# Designing a nanobody against a Tsi6 family immunity protein

The target, a Tsi6 family immunity protein from Gammaproteobacteria: MDTAQQIEWAAKQVEALPHELSWRTSVLRQLQYCQAVLSGTEPPERLEELTMGIIAVRELEGWQPEELPSTISAVQYELQQRYLPYAAKVRLGIHRRT

The starting nanobody (both chains are numbered sequentially): QVQLQESGGGLVQAGGSLRLSCAASGNIFSGSLMGWYRQAPGKEREFVAAIQYNGITSYADSVKGRFTISRDNAKNTVYLQMNSLKPEDTAVYYCASVGFRYWGQGTQVTVSS

Modelled complex:
Amino acid sequence: MDTAQQIEWAAKQVEALPHELSWRTSVLRQLQYCQAVLSGTEPPERLEELTMGIIAVRELEGWQPEELPSTISAVQYELQQRYLPYAAKVRLGIHRRT
Amino acid sequence: QVQLQESGGGLVQAGGSLRLSCAASGNIFSGSLMGWYRQAPGKEREFVAAIQYNGITSYADSVKGRFTISRDNAKNTVYLQMNSLKPEDTAVYYCASVGFRYWGQGTQVTVSS
Repeated sequence: MDTAQQIEWAAKQVEALPHELSWRTSVLRQLQYCQAVLSGTEPPERLEELTMGIIAVRELEGWQPEELPSTISAVQYELQQRYLPYAAKVRLGIHRRT
Repeated sequence: QVQLQESGGGLVQAGGSLRLSCAASGNIFSGSLMGWYRQAPGKEREFVAAIQYNGITSYADSVKGRFTISRDNAKNTVYLQMNSLKPEDTAVYYCASVGFRYWGQGTQVTVSS
């Protein structure tokens, strides 16, 4: 799956979760922002604020589908690498070496 | 090729401490959500701790207050400081790059009573 397909799939899985889970809305909102960045309708500056990856590993361990936390984390990483400027990546300690 | 190498495991008495290290190579460390997981014999692998590049951490309830995850970006290394160890902490501990689903080979931690 490419990144857009991963976002769509992940949002569908999170959307199916119980609505009383307070973190659910936050993760959905972050995934929607990621989709908007990919489509060019939102600027990428808030990508450094993403927390959906660490929320997913904390809250979804042991749930189905097993791929959901890693997919959410992969989307976060890929968009940050693709769209954040070099200076921001260095400041946050996330730039690739070599 | 991506490589994760755990070290620092061993045998320790209950109440003791160990520090695990996970050295990453092949450009997987930058920006990755790094985590520690463990698996005891006959049990499913369970989440222990994770750290995000911006310093945000998360812990399983069973280790909260006893374990501390940290990272050294200059060395591409993640650490797990384990204090007040209990026999229930006995497991193989795995370092993981969660977004890439890469796992190390594991390091054995054995806590004797």

Every structure and binding verdict here is a prediction drawn from a modelled interface, not a measurement.

Step 1. The binder's Ala50, in CDR2, rests against target Ile54. Could Ala50Met weaken the interaction? Result: Yes, it likely does, so the starting design remains the incumbent. No reliable pose emerges, but methionine may be too long for the space beside Ile54.

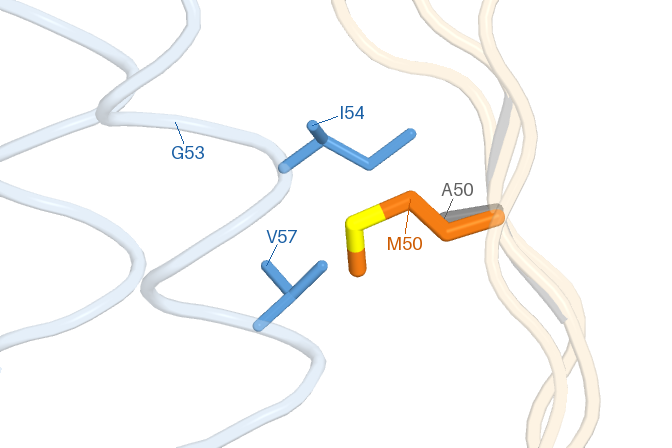
Ala50Met overlaid on the earlier pose, with the old side chain gray, the new one orange, and target Gly53, Ile54 and Val57 blue. In every panel, a dashed line is a polar contact in that particular model; only those that persist from model to model count as bonds in the text.

Step 2. In the binder, CDR1's Leu33 touches target Gly53, Ile54 and Val57, while CDR3's Val98 touches target Val57, Ser70 and Ser73. What verdict would you give Leu33Lys/Val98Trp? Result: Unfavourable; predicted binding goes down, and both are dropped. The pose is uncertain. Burying a charge against a hydrophobic patch could be costly, as could tryptophan's bulk, but the effects cannot be separated.

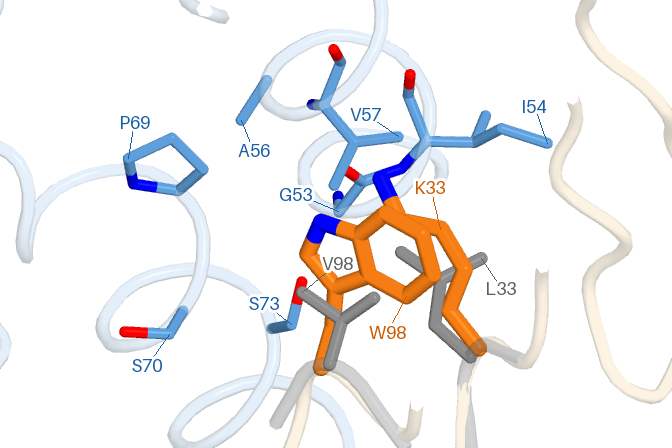
Leu33Lys/Val98Trp overlaid on the earlier pose, near target Gly53, Ile54, Val57, Ser70 and Ser73.

Step 3. CDR1's Gly31 only grazes target Tyr77, Gln81 and Ile94. True or false: with Gly31Met, the binder no longer matches the incumbent. Result: True; it is predicted to bind less well, and glycine stays. The variant cannot be placed with confidence, so contacts offer no explanation.

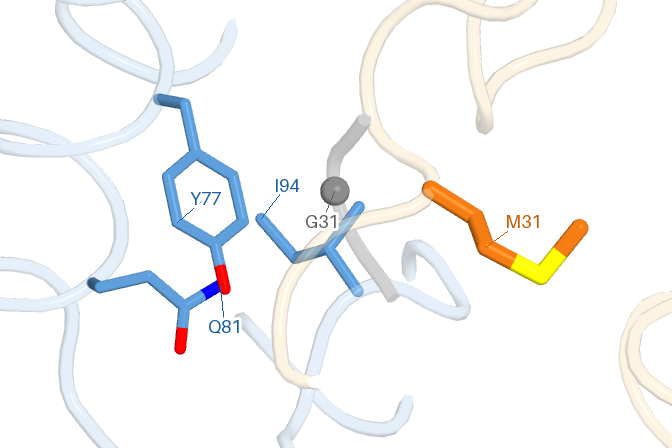
Gly31Met overlaid on the earlier pose, near target Tyr77, Gln81 and Ile94.

Step 4. CDR2's Tyr53 hydrogen-bonds to the target's Gln80 and Glu48 backbone, and lies against its Gln80, Leu92 and Ile94. Could Tyr53His weaken the interaction? Result: Unlikely; it should strengthen it, and this variant becomes the incumbent. Histidine keeps only the Ile94 contact, but target Arg58 gains a salt bridge with binder Asp61 and a hydrogen bond with the backbone of binder Tyr59. A smaller ring may let the nanobody settle more comfortably.

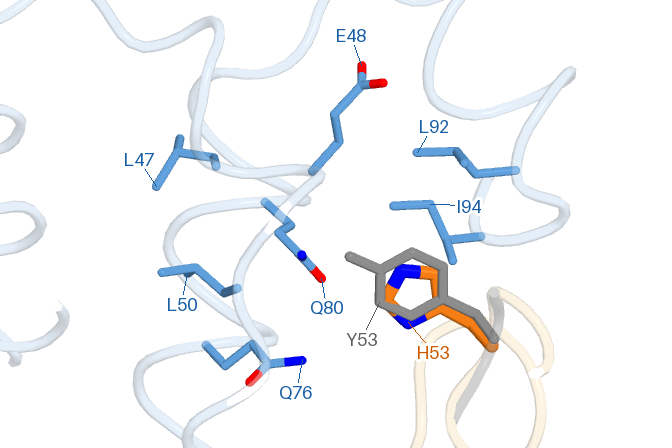
Tyr53His with target Glu48, Gln80, Leu92 and Ile94.

Step 5. CDR3's Gly99 makes only faint contact with target Ser70, Ser73 and Ala74. What verdict would you give Gly99Pro? Result: Favourable; predicted binding goes up sharply, and proline is carried forward. Its ring sits against target Ser73, Ala74 and Tyr77, although binder Ser30 loses its hydrogen bond to the target's His95 backbone. Proline probably fills a gap along this helix while stiffening the loop.

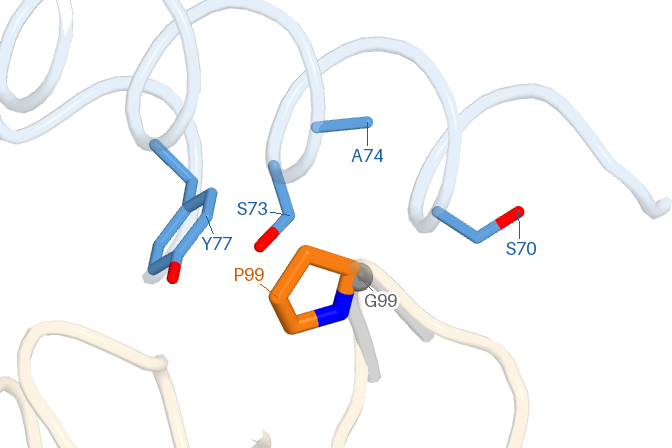
Gly99Pro with target Ser70, Ser73, Ala74 and Tyr77.

Step 6. CDR1's Ser30 now just brushes target Tyr77, Gln81, Ile94 and His95. True or false: Ser30Ile binds less well than the incumbent. Result: False; it should bind about as well, and serine stays. Isoleucine skims target Gly93. Binder Phe29 and Gly31 gain contacts along that target loop, but binder Gln52 and His53 lose theirs with target Gln76 and Ile94, respectively. The gains and losses plausibly cancel.

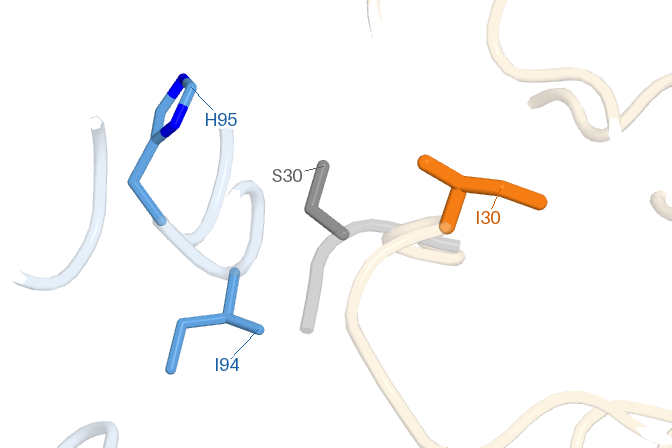
Ser30Ile with target Ile94 and His95.

Step 7. CDR1's Ser32 is tucked against target Tyr77. Could Ser32His weaken the interaction? Result: Yes, it likely weakens it greatly, and it is discarded. Histidine hardly meets Tyr77, binder Leu33 leaves target Gly53, and hydrogen bonds to target Glu61 and Gln76 disappear. Such scattered losses suggest that the larger side chain nudges the binding face out of place.

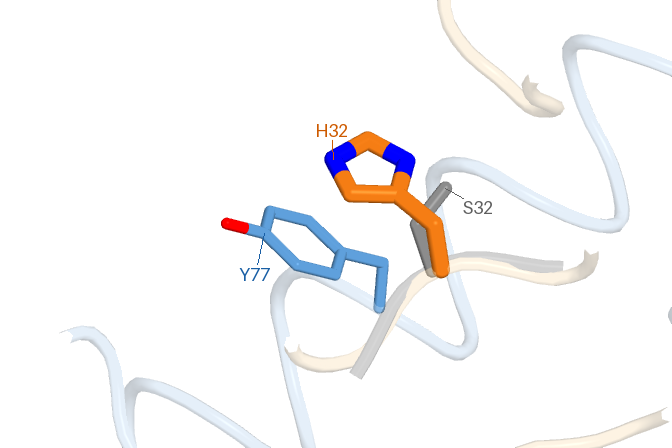
Ser32His with target Tyr77.

Step 8. Binder Leu33 still covers target Gly53, Ile54 and Val57. What verdict would you give Leu33Pro? Result: Unfavourable; predicted binding falls steeply, and leucine stays. There is no trustworthy pose to inspect. Proline has less reach and lacks a backbone NH, so it may both uncover the patch and distort the end of CDR1.

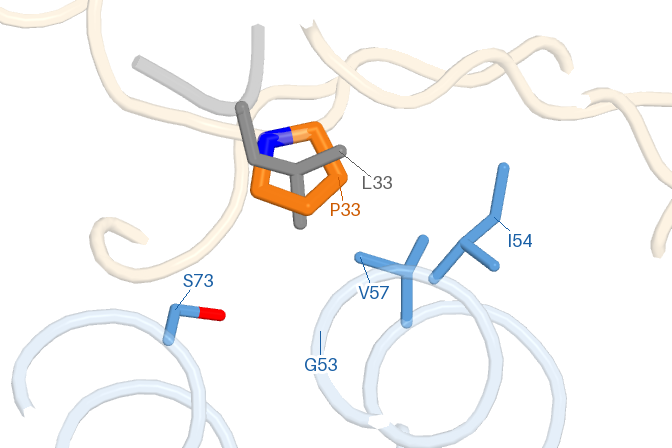
Leu33Pro with target Gly53, Ile54, Val57 and Ser73.

Step 9. CDR2's Ile51 grazes target Ile54, and CDR3's Phe100 leans on target Tyr77. True or false: Ile51Phe/Phe100Lys falls short of the incumbent. Result: True; it is expected to bind far less well, and neither substitution is kept. Phe51 still only grazes Ile54, while Lys100 finds no stable partner. Target Glu61 trades its contacts with binder Phe47 for one with Tyr37. Losing aromatic packing on Tyr77 is a plausible cause, though neither change is tested alone.

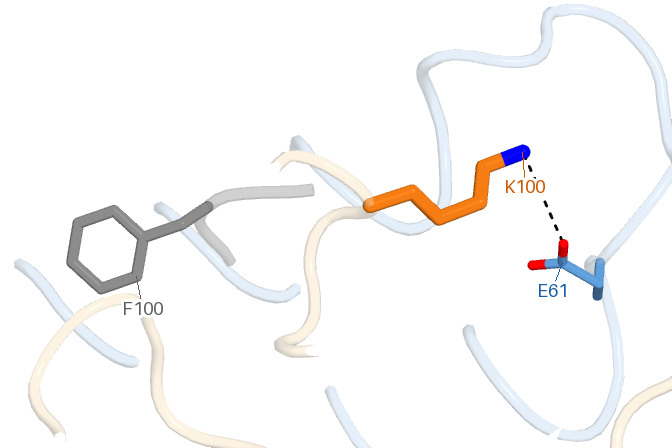
Phe100Lys with target Glu61, the old binder overlaid on the new pose.

Step 10. Binder Leu33 presents a branched, aliphatic side chain to target Gly53, Ile54 and Val57. Could Leu33Phe weaken the interaction? Result: Yes, the prediction is much weaker binding, so the incumbent stands. No dependable pose is found. Being hydrophobic is apparently not enough here, and a rigid ring may be too large to fit against the helix.

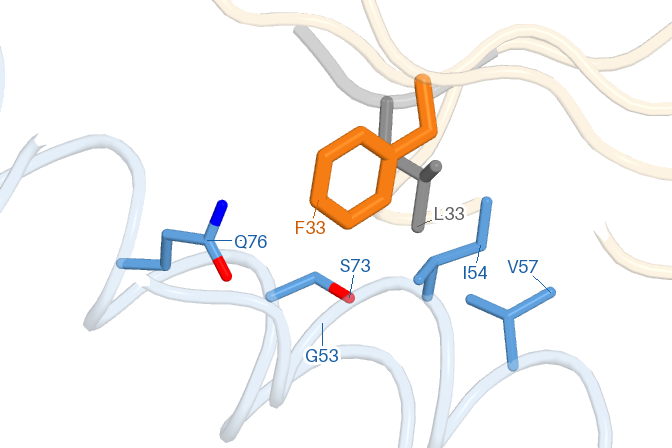
Leu33Phe with target Gly53, Ile54, Val57, Ser73 and Gln76.

Step 11. Binder Val98 sits among target Val57, Ser70 and Ser73. What verdict would you give Val98Phe? Result: Favourable; predicted binding goes up, giving a new incumbent. Phenylalanine keeps Val57 and exchanges the serines for target Glu61. Binder Tyr37 takes over from Phe47 at Val57 and Glu61, and binder Gln52 adds a hydrogen bond to the target's Ile54 backbone. The ring's longer reach seems to reseat this side of the interface.

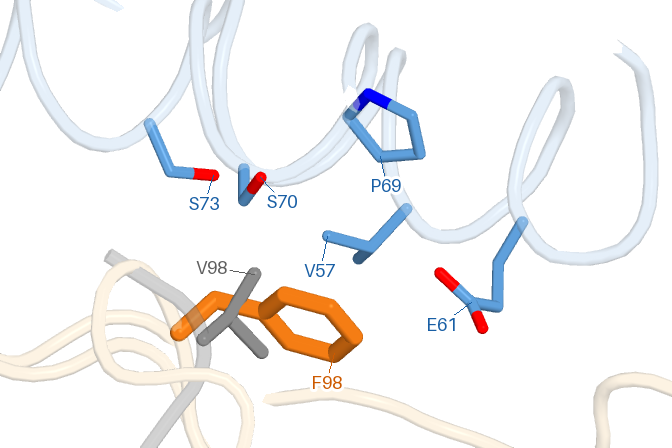
Val98Phe with target Val57, Glu61, Ser70 and Ser73.

Step 12. CDR1's Asn27 has no lasting contact with the target. True or false: with Asn27Trp, the binder no longer holds on as well. Result: False; modelled binding is about the same, and asparagine stays. Binder Ser30, Gly31 and His53 gain contacts with the target's Leu92 to His95 loop, but tryptophan itself finds no partner, probably because it lies outside the interface.

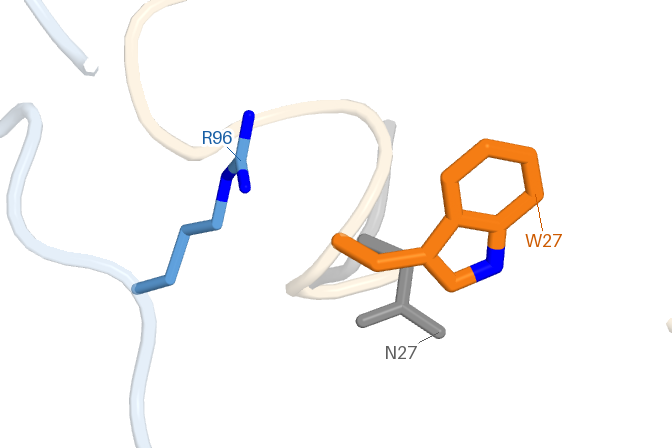
Asn27Trp with target Arg96.

Step 13. In the incumbent, binder His53 hydrogen-bonds to target Gln80 and touches target Ile94. Could His53Trp weaken the interaction? Result: Yes, it likely does, and histidine is retained. Tryptophan covers target Leu92 and Ile94 but gives up the Gln80 bond, and binder Gln52 loses its bond to the target's Ile54 backbone. New links to target Gly93 and Glu66 apparently fail to compensate. As with tyrosine, the larger ring may fit less easily.

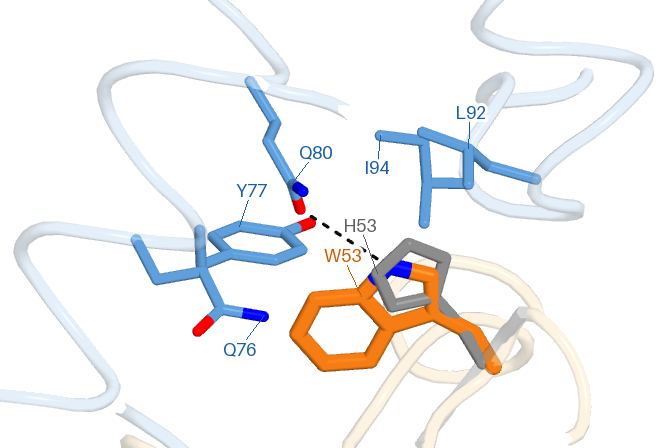
His53Trp with target Gln80, Leu92 and Ile94.

Step 14. Binder Leu33 spans target Gly53, Ile54 and Val57, while binder Ile51 scarcely reaches Ile54. What verdict would you give Leu33Ile/Ile51Tyr? Result: Favourable; computed binding rises, and both join the incumbent. Ile33 packs only against Gly53, Tyr51 remains marginal, and binder Ile56 gains contact with target Ile54. The contacts do not clearly explain the gain, and neither substitution can be credited alone.

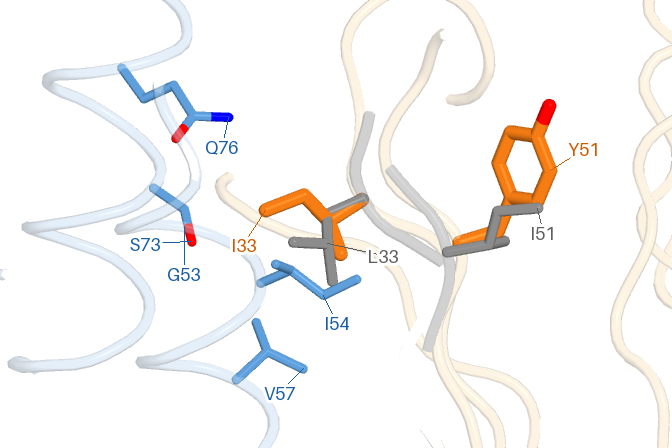
Leu33Ile/Ile51Tyr with target Gly53, Ile54 and Val57.

Step 15. Binder Phe98 lies across target Val57 and Glu61. True or false: Phe98Arg binds less well than the incumbent. Result: False; it should bind about as well, and phenylalanine stays. Arginine touches target Val57 and Ser70 and forms a salt bridge with Glu61. Binder Arg101, however, loses its own Glu61 bridge and its hydrogen bond to the target's Glu66 backbone. One arginine seems simply to replace the other.

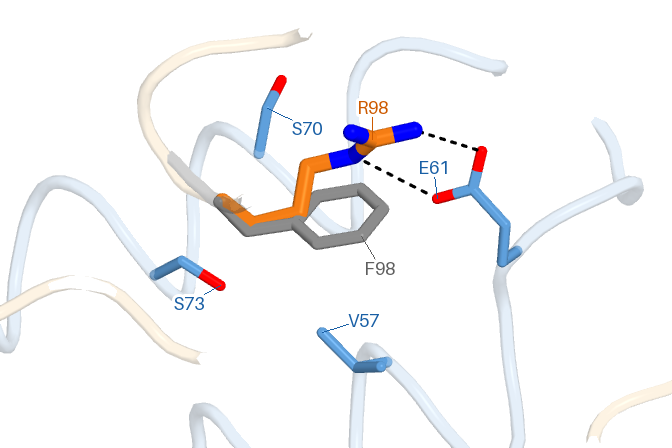
Phe98Arg with target Val57, Glu61, Ser70 and Ser73.

Step 16. Binder Ile33 rests on target Gly53. Could Ile33Gly weaken the interaction? Result: Yes, it likely weakens it severely, and isoleucine stays. Glycine makes no lasting contact, binder Phe98 shifts from target Glu61 to Ile54, and binder Arg101 lets go of target Glu66 and Ser70. Removing the side chain probably leaves a cavity that unsettles CDR3.

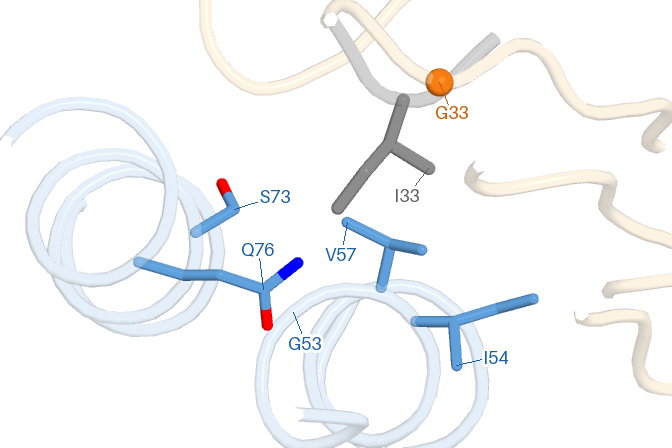
Ile33Gly with target Gly53, Ile54 and Val57.

Step 17. Binder Gly31 lightly brushes target Tyr77, Gln81, Gly93 and Ile94. What verdict would you give Gly31Ile? Result: Neutral; predicted binding is flat, so the incumbent holds. Isoleucine merely skims Ile94. The binder's Phe29 backbone gains a hydrogen bond to target Tyr77, while its Arg45, His53 and Arg101 each lose a contact. The added bulk seems to find little to grip.

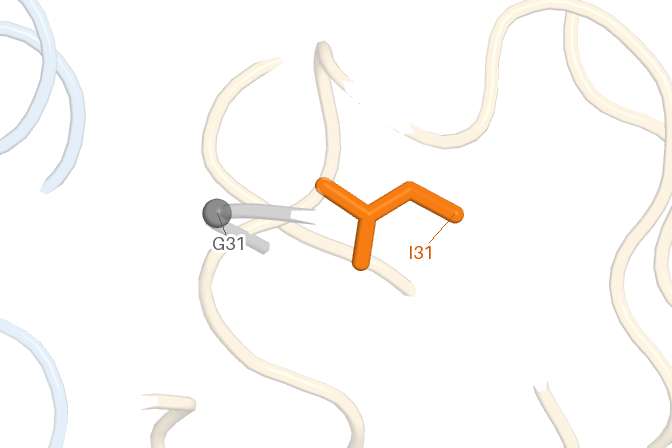
Gly31Ile, the old binder overlaid on the new pose, with no target residue close enough to draw.

Step 18. Binder Ile33 still has target Gly53 as its packing partner. True or false: with Ile33Ala, the binder no longer matches the incumbent. Result: True; it is predicted to bind far less well, and the change is dropped. Alanine only grazes target Val57, though binder His53 gains a hydrogen bond to target Gln76. A methyl group is probably too short to fill the space over Gly53.

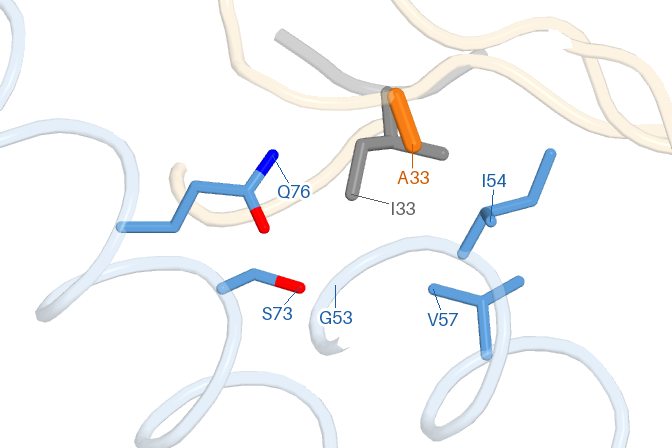
Ile33Ala with target Gly53, Ile54, Val57 and Gln76.

The best design overall comes from step 14. It carries Leu33Ile/Ile51Tyr/Tyr53His/Val98Phe/Gly99Pro, has a confidently modelled interface, and is predicted to bind far better than the starting nanobody.

Its sequence: QVQLQESGGGLVQAGGSLRLSCAASGNIFSGSIMGWYRQAPGKEREFVAAYQHNGITSYADSVKGRFTISRDNAKNTVYLQMNSLKPEDTAVYYCASFPFRYWGQGTQVTVSS

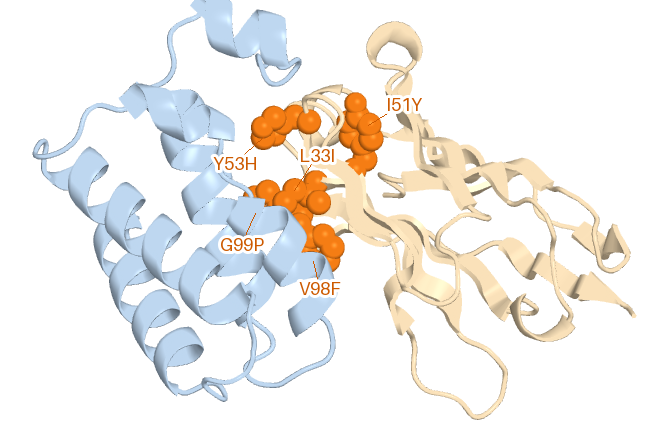
The final complex, with the target pale blue, the binder pale orange, and side chains that differ from the start as orange spheres.

So what does this target want? Over its helical patch of Gly53, Ile54 and Val57, the predictions favour a medium-sized aliphatic side chain at binder position 33, either isoleucine or leucine. Glycine, alanine, proline and phenylalanine all fare far worse.

In CDR3, they favour proline at 99, against target Ser73, Ala74 and Tyr77, which gives the largest predicted gain. Position 98 does well with a side chain that reaches both target Val57 and Glu61, whether phenylalanine or arginine. Binder Phe100 is probably worth keeping on target Tyr77, although its replacement is only tested as part of a pair.

In CDR2, histidine at 53 is favoured over larger rings beside target Leu92 and Ile94. Polar contacts complete the modelled interface: binder Gln52 hydrogen-bonds to the target's Gln76 and its Leu50 and Ile54 backbones, while binder Arg45 and Arg101 pair with target Glu61.

The predictions discourage histidine at binder position 32 and methionine at 50, where small residues already touch the target. Larger side chains at the binder's peripheral positions 27, 30 and 31 bring no expected gain, and methionine at 31 is predicted to weaken binding.